Mutating a nanobody against a Nannocystis hemerythrin domain protein

The target is the hemerythrin HHE cation binding domain-containing protein from Nannocystis.

Target sequence: MASIFQHLREEHERLQRSIVRLRGVEPGADRVQPFNQLRRQYVAYARAAAGVLYSYLIHVKTTQQRALQGLEEHKRLEEHLLEAERVLTDDRHWRPTIASLCEELVRHLRDEERGLFSTARVALSDREATGLGACFAAERARLHGDLSNLTGNPPEPPAVGTRRMSIP

Starting nanobody, numbered sequentially along the chain: EVQLVESGGGLVQAGESLRLSCAASGSIFSFYGQGWYRQPPGKQREGVAAILLFGMEIYAESVKGRFAISKANAKNTVYLQMNSLRPEDTAVYYCKVLYYYDLYWGQGTQVTVSS

Here is the predicted structure of the unmutated complex.
């Protein structure tokens, strides 16, 4: 079974491909569909990572500070996505805004790989990383399905039984 | 806006038990993370226990086996059952929730364990 780090790398690669696609939109071509694709992929990724990985790492002394910083960066990126969405139909402002968003996103993904994920690999056993991987895949898929409906707050995650893992 | 209210603190003797409650008001909580931190006198705030998405429970080594975290989703409440209390468990206990990317903290409740 794949570890959470294998899942996260796969999502980073998908996000990078979507960033390239969005930045390459020709003048006059549809920019809304590539933007919505990136938004859906990013929000599902970022919220699943927050709920499954970050929520654990904020309790681990060696990863706590980086995890808190990463949560703040995800929040800022979601806010930036909202701003970019508002200007998608503004021929004057959409391209600079999308460029700024994509640069911030690329930098964030790189910082996750170099900082948080490298530290988290040392803090997690193989069993823990595999268990979190299954949780991440399930939550990301749930969120991606909800976001494709294009409305409202996502529903609550499915209820799960009590489970114990090795401690901090 | 999410507001957290802790209750259940107090003064007890070593070996006794307390149950802390943290009730949330306002918005419904996400299941991303709910838990407890504590700040012993003159020390930095430290993690005690948390219950995460999919029901995973985390405990600090110093409380494992003595403390149990649980939640009642219908009441938007998380509990910390503290058994076999020791003087070193004396601290202000804070409830904490992760909702999307934001952490919310309660005001704290004092727990004092005398010998």
């Amino acid at each position: 079974m794949a570890s959470i780090f294998q899942h996260l790398r796969e999502e980073h690669e998908r996000l990078q491909r979507s960033i390239v696609r969005l930045r390459g939109v020709e003048p006059g071509a549809d920019r809304v569909q590539p933007f919505n694709q990136l938004r859906r992929q990013y929000v599902a990724y970022a919220r699943a990572a927050a709920g499954v990985l970050y929520s654990y790492l904020i309790h681990v002394k060696t990863t706590q500070q980086r995890a808190l910083q990463g949560l703040e960066e995800h929040k800022r990126l979601e806010e930036h996505l909202l701003e970019a969405e508002r200007v998608l139909t503004d021929d004057r402002h959409w391209r600079p805004t999308i460029a700024s968003l994509c640069e911030e996103l690329v930098r964030h993904l790189r910082d996750e790989e170099r900082g948080l994920f490298s530290t988290a690999r040392v803090a997690l056993s193989d069993r823990e990383a595999t268990g979190l991987g299954a949780c991440f895949a399930a939550e990301r898929a749930r969120l991606h399905g909800d976001l494709s409906n294009l409305t409202g707050n996502p529903p609550e995650p499915p209820a799960v039984g009590t489970r114990r893992m090795s401690i901090p | 806006e999410v507001q957290l209210v802790e209750s259940g603190g107090g003064l007890v003797q070593a070996g006794e038990s307390l149950r802390l409650s943290c009730a949330a008001s306002g918005s419904i909580f996400s299941f991303y993370g709910q838990g407890w931190y504590r700040q012993p006198p003159g020390k930095q705030r430290e993690g005690v226990a948390a219950i995460l998405l999919f029901g995973m429970e985390i405990y600090a080594e110093s409380v494992k086996g003595r403390f149990a975290i649980s939640k009642a989703n219908a009441k938007n409440t998380v509990y910390l059952q503290m058994n076999s209390l020791r003087p070193e468990d004396t601290a202000v206990y804070y409830c904490k929730v992760l909702y999307y990317y934001d952490l919310y903290w309660g005001q704290g409740t004092q727990v004092t364990v005398s010998s």

All structures and binding changes here are computational predictions, not measurements.

1. Binder Ile58, in CDR2, lies against target Tyr56 and His59. What does I58F do? Result: Predicted binding is about the same, and the starting design remains the current lead. The ring keeps both neighbors and reaches target Val60, but the pose shifts and binder Tyr37 and Met56 lose interactions, perhaps cancelling any benefit.

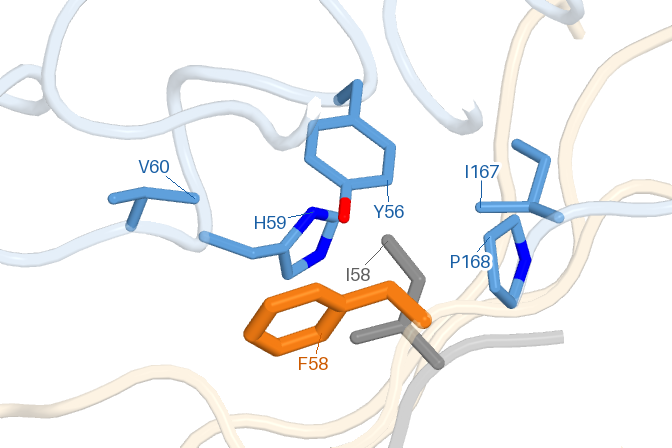
I58F, with the old side chain gray, the new one orange, and target residues including Tyr56, His59 and Val60 blue. Only one of the repeated predictions is pictured each time, with dashes for its possible hydrogen bonds; the description keeps to bonds found in a majority of the models.

2. Binder Leu53, in CDR2, touches target Gly51 and Glu139. How does L53R fare? Result: It ranks lower and is dropped. Arginine forms a salt bridge with Glu139 but leaves Gly51 and sits near target Arg142. Repulsion and lost packing may outweigh the new charge pair.

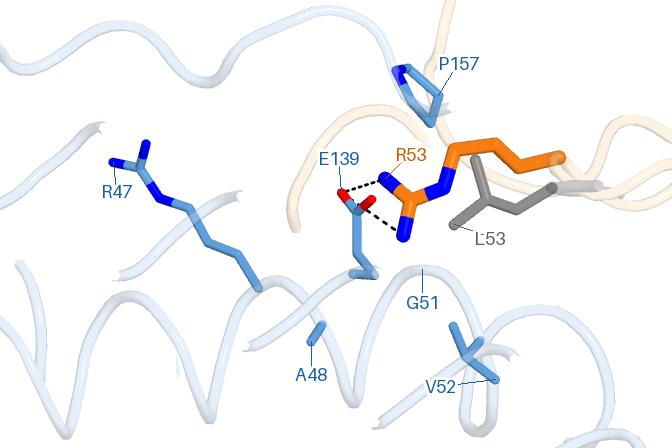
L53R with target Gly51, Val52 and Glu139.

3. Binder Tyr32, in CDR1, contacts target Arg47 and Gly51 and hydrogen-bonds to Glu139. What follows from Y32V? Result: The ranking holds steady, and tyrosine stays. Valine keeps only Gly51, but in a shifted pose binder Phe54 meets target Pro157 and binder Tyr59 makes a backbone hydrogen bond with target Met165, possibly compensating.

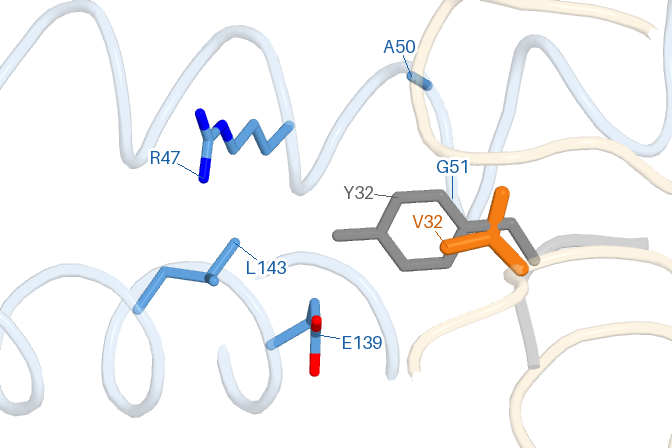
Y32V with target Arg47, Gly51 and Glu139.

4. Binder Asp102, in CDR3, forms a salt bridge with target Lys75. What is the effect of D102T? Result: The predicted effect is neutral, so aspartate remains. The pose moves and threonine only grazes Lys75, suggesting that this salt bridge contributes little overall.

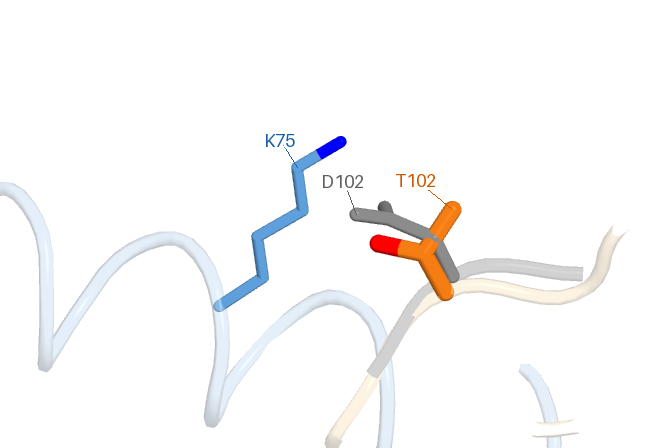
D102T beside target Lys75.

5. Binder Tyr101, in CDR3, nestles among target Ala46, Arg47, Ala50, Leu71, His74, Lys75 and Glu78, hydrogen-bonding to Glu78 and the Arg47 backbone. What happens with Y101T? Result: There is a large predicted loss, and the mutation is discarded. Threonine reaches only His74, and the pose shifts. The short side chain probably cannot fill the space that the ring occupies against these helices.

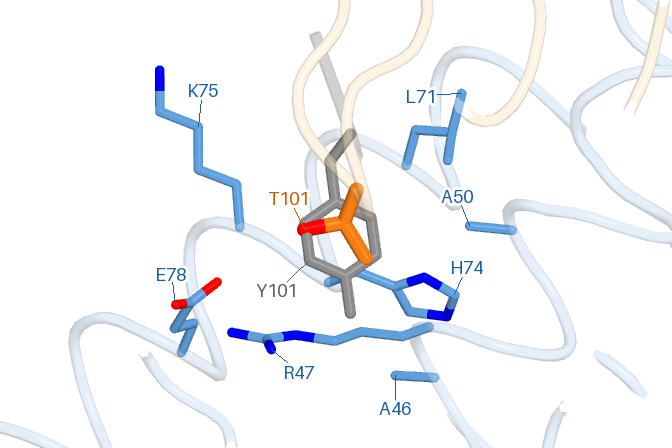
Y101T among target Arg47, Ala50, His74 and Glu78.

6. Binder Ile58 touches target Tyr56 and His59. In CDR3, Lys96 hydrogen-bonds to target His59, Leu98 meets target Ser55, and Tyr100 meets target Arg47. How does I58Y/K96F/L98D/Y100D compare with the current lead? Result: It ranks far lower and is set aside. The variant cannot be placed reliably on the target, so contacts cannot explain the loss, and no single mutation can be blamed.

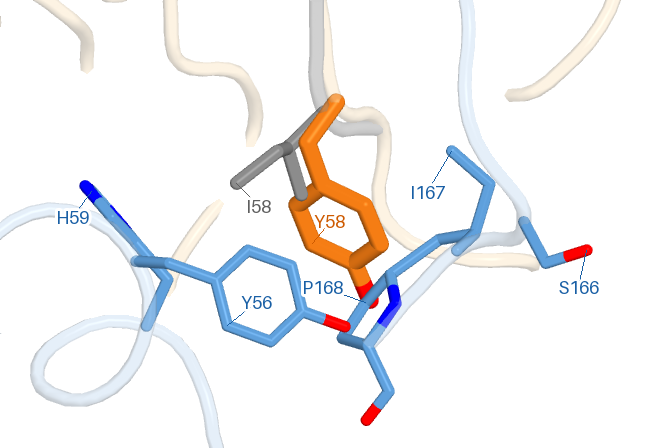
I58Y, overlaid on the earlier design's pose, near target Tyr56 and His59.

7. Binder Gly33, in CDR1, has no consistent contact with the target. What does G33D do? Result: The variant is predicted to bind more tightly and becomes the current lead. Aspartate rests against target His59 and hydrogen-bonds to it, while binder Tyr37 loses its hold on that residue. As the pose shifts, target Met165 gains contact with binder Ile58 and a backbone hydrogen bond with binder Tyr59. A carboxylate is a good acceptor for a histidine NH, which may explain the gain together with the new pose.

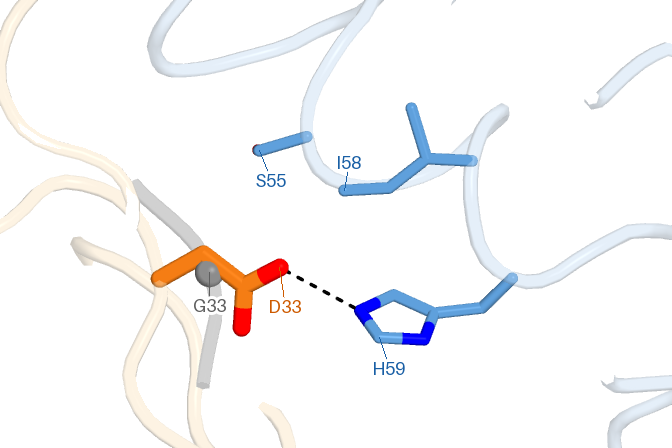
G33D with target Ser55, Ile58 and His59.

8. Binder Ser30, in CDR1, also lacks a regular partner on the target. How does S30R fare? Result: The predicted effect is positive, and the mutation joins G33D in the current lead. Arginine forms a salt bridge with target Glu139 and lies against target Arg142 despite their like charges. Binder Arg53 meets the same pair in step 2, but position 30 has no packing to surrender and may offer a better angle of approach.

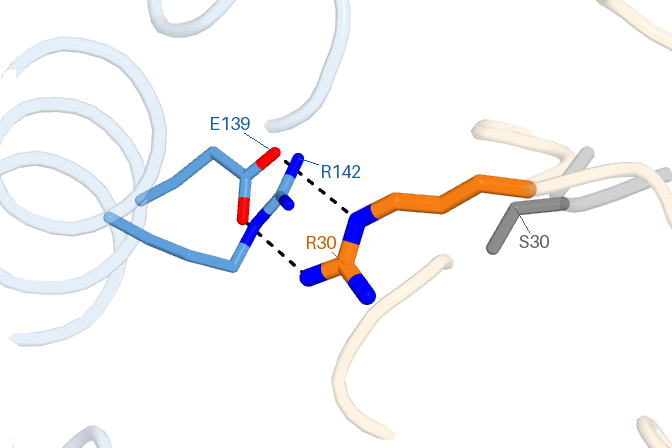
S30R with target Glu139 and Arg142.

9. In the binder's CDR2, Met56 touches target Tyr56 and Val160, Glu57 has no stable contact, and Ile58 touches target Tyr56, His59 and Met165. In CDR3, Leu103 skims target Ile58 and Leu68. What comes of M56I/E57T/I58F/L103F? Result: The set is predicted to stabilize the complex, and all four mutations are carried forward. Binder Ile56 and Phe58 keep their predecessors' partners, while Thr57 brushes target Thr162 and Arg163. Binder Phe103 settles against target Ile58, Leu68 and Leu71, although binder Leu98 leaves target Ser55. Fuller coverage of that hydrophobic patch is a plausible cause, but no step isolates L103F.

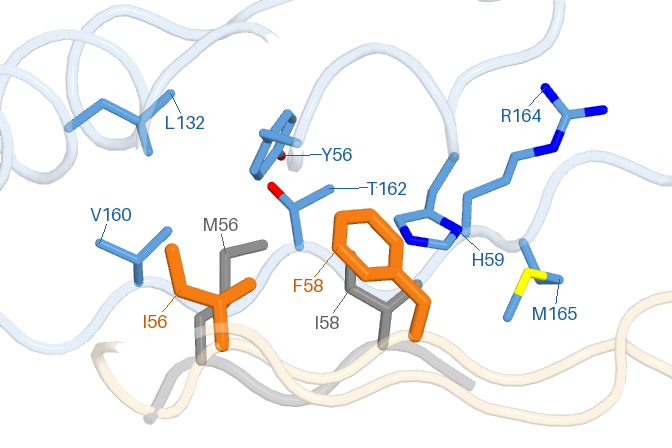
I58F and M56I with target Tyr56, His59, Val160 and Met165.

10. Binder Tyr32 now lies against target Gly51 and Glu139, hydrogen-bonding to the latter. What is the effect of Y32S? Result: The variant is predicted to bind more weakly, so tyrosine stays. Serine makes no lasting contact, and binder Arg30 loses its interactions with target Glu139 and Arg142, despite gains elsewhere. Given that valine is tolerated in step 3, position 32 may need some bulk against Gly51, or may matter more once Arg30 is present.

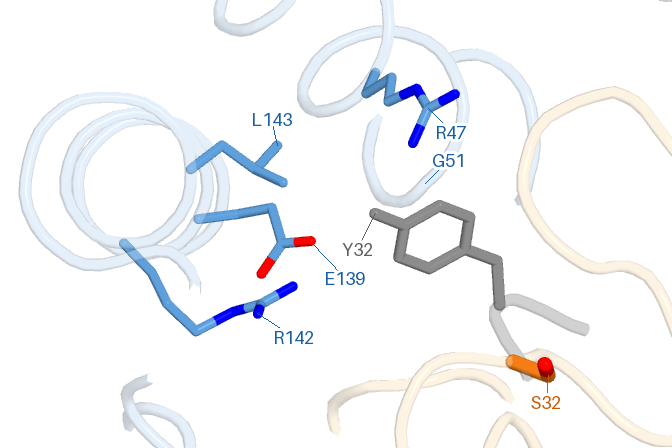
Y32S with target Gly51, Glu139 and Arg142.

11. Binder Tyr100 leans on target Arg47. What does Y100W change? Result: Predicted binding is essentially unchanged, and the current lead stands. Tryptophan keeps Arg47 and adds target Leu143, while binder Leu98 reaches target Leu71. Tyrosine apparently already supplies most of the useful contact here.

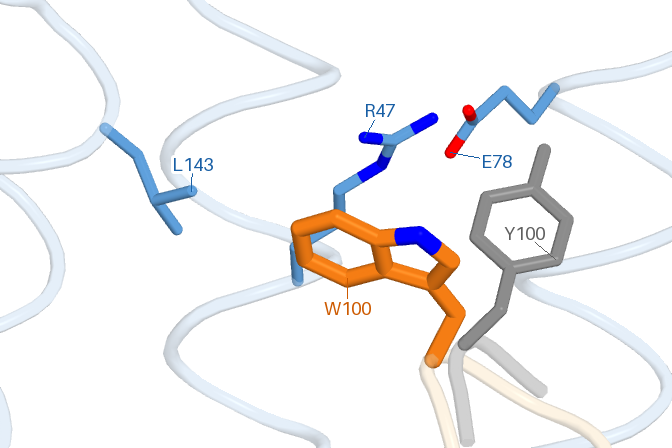
Y100W with target Arg47, Glu78 and Leu143.

12. Binder Tyr101 now contacts target Arg47, Ala50, His74, Lys75 and Glu78, with a hydrogen bond to Glu78. How does Y101F fare? Result: It ranks about level and is not adopted. Phenylalanine loses the hydrogen bond but keeps those neighbors and adds target Ala46. Read alongside step 5, this suggests that the ring matters much more than its hydroxyl.

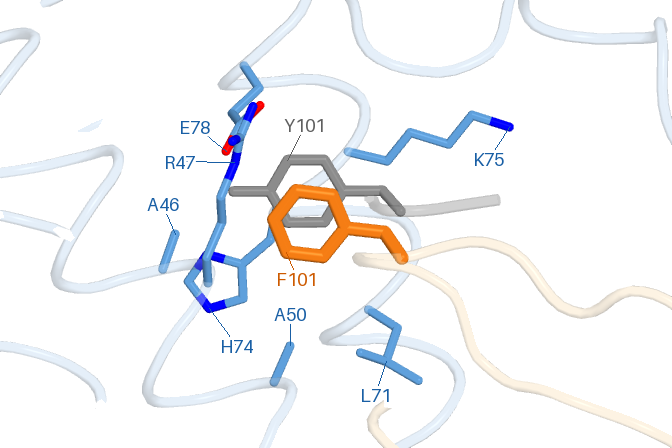
Y101F among target Ala46, Arg47, His74 and Glu78.

13. Binder Arg30 and Tyr32 both bond to target Glu139, binder Leu52 in CDR2 touches target Ser55 and Tyr56, and binder Tyr101 hydrogen-bonds to target Glu78. What happens with R30Y/Y32F/L52F/Y101F? Result: The predicted effect is strongly negative, and the current lead is retained. Binder Tyr30 turns to target Asn153 and Pro154. The three phenylalanines preserve the earlier packing, but the salt bridge and hydrogen bonds to the glutamates disappear, and binder Phe54 loses target Glu139 and Pro154. Since Y101F alone is neutral, a looser grip on Glu139 is a reasonable suspect, though the mutations' shares cannot be separated.

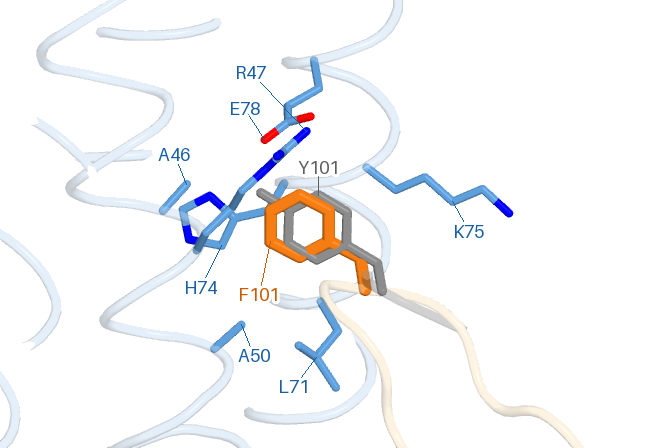
Y101F, one mutation of this set, with target Arg47, Ala50, Lys75 and Glu78.

14. Binder Tyr32 contacts target Gly51 and Glu139. In CDR2, Ala50 touches target His59 and Tyr59 pairs backbones with target Met165, while binder Phe103 covers target Ile58, Leu68 and Leu71. What follows from Y32K/A50L/Y59I/F103L? Result: The set is predicted to destabilize the complex greatly and is rejected. In a shifted pose, binder Lys32 pairs with Glu139 near target Arg142, and binder Arg30 loses its salt bridge. Binder Leu50 still meets His59, but Ile59 loses the backbone bond and Leu103 keeps only target Ile58. Several of these losses probably add up.

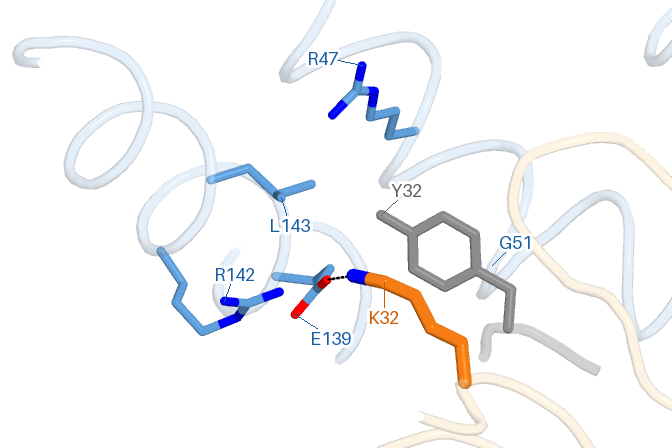
Y32K with target Gly51, Glu139 and Arg142.

15. Binder Phe54, in CDR2, sits against target Val52, Cys135, Glu139 and Pro154. Binder Tyr32, Ala50 and Tyr101 have partners that include target Glu139, His59 and Glu78, respectively. How does Y32G/A50L/F54L/Y101R compare? Result: It is predicted to bind far more weakly and is not kept. No dependable bound structure emerges, leaving the new contacts unknown. Removing three aromatic side chains at once may strip away too much packing.

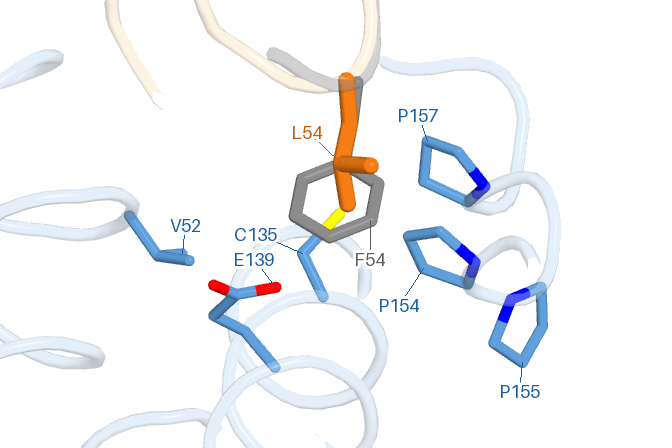
F54L, overlaid on the earlier design's pose, with target Val52, Cys135, Glu139 and Pro154.

16. Binder Thr57 makes glancing contact with target Thr162 and Arg163. What does T57I do? Result: There is no clear predicted gain or loss, and threonine stays. Isoleucine finds no regular partner, binder Phe54 leaves target Pro154, and binder Ile56 leaves target Val160. These particular loop contacts seem to count for little.

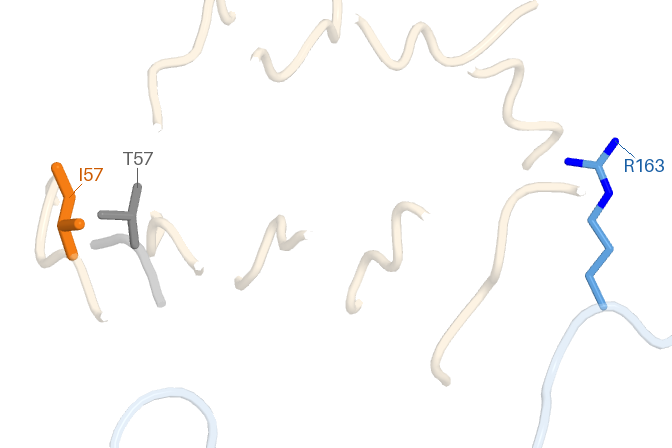
T57I near target Arg163.

The best design overall is the one from step 9. It carries S30R/G33D/M56I/E57T/I58F/L103F, ranks far higher than the starting nanobody, and has a confidently predicted interface.

Final sequence: EVQLVESGGGLVQAGESLRLSCAASGSIFRFYDQGWYRQPPGKQREGVAAILLFGITFYAESVKGRFAISKANAKNTVYLQMNSLRPEDTAVYYCKVLYYYDFYWGQGTQVTVSS

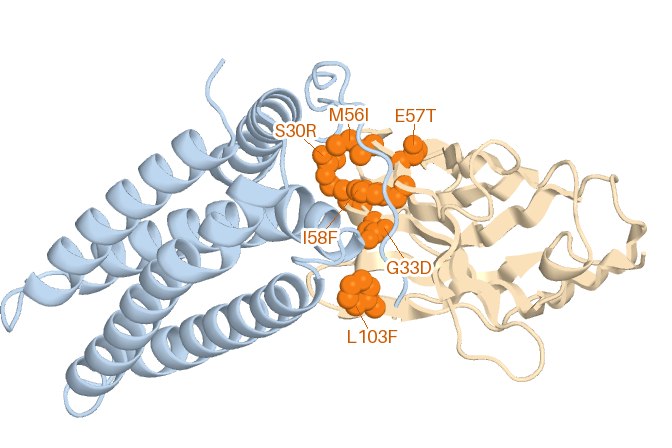
The final complex, with the target pale blue, the binder pale orange, and side chains that differ from the start as orange spheres.

Against this target, the predictions favor aromatic packing on the helices, supported by well-placed polar groups. Binder position 101 appears to need a ring, either tyrosine or phenylalanine, between target Arg47 and His74. Aspartate at binder position 33 suits target His59, and arginine at 30 suits target Glu139, with tyrosine at 32 alongside. The favored design also sets binder Phe103 against target Ile58, Leu68 and Leu71, binder Phe54 against target Val52 and Cys135, and hydrophobic residues at 52, 56 and 58 around target Tyr56, although their individual contributions are unresolved. Binder positions 57, 58, 100 and 102 tolerate the single substitutions tried.

The predictions argue against a small side chain at binder position 101, serine at 32, arginine at 53, and combinations that remove several aromatic contacts or the bonds to target Glu139.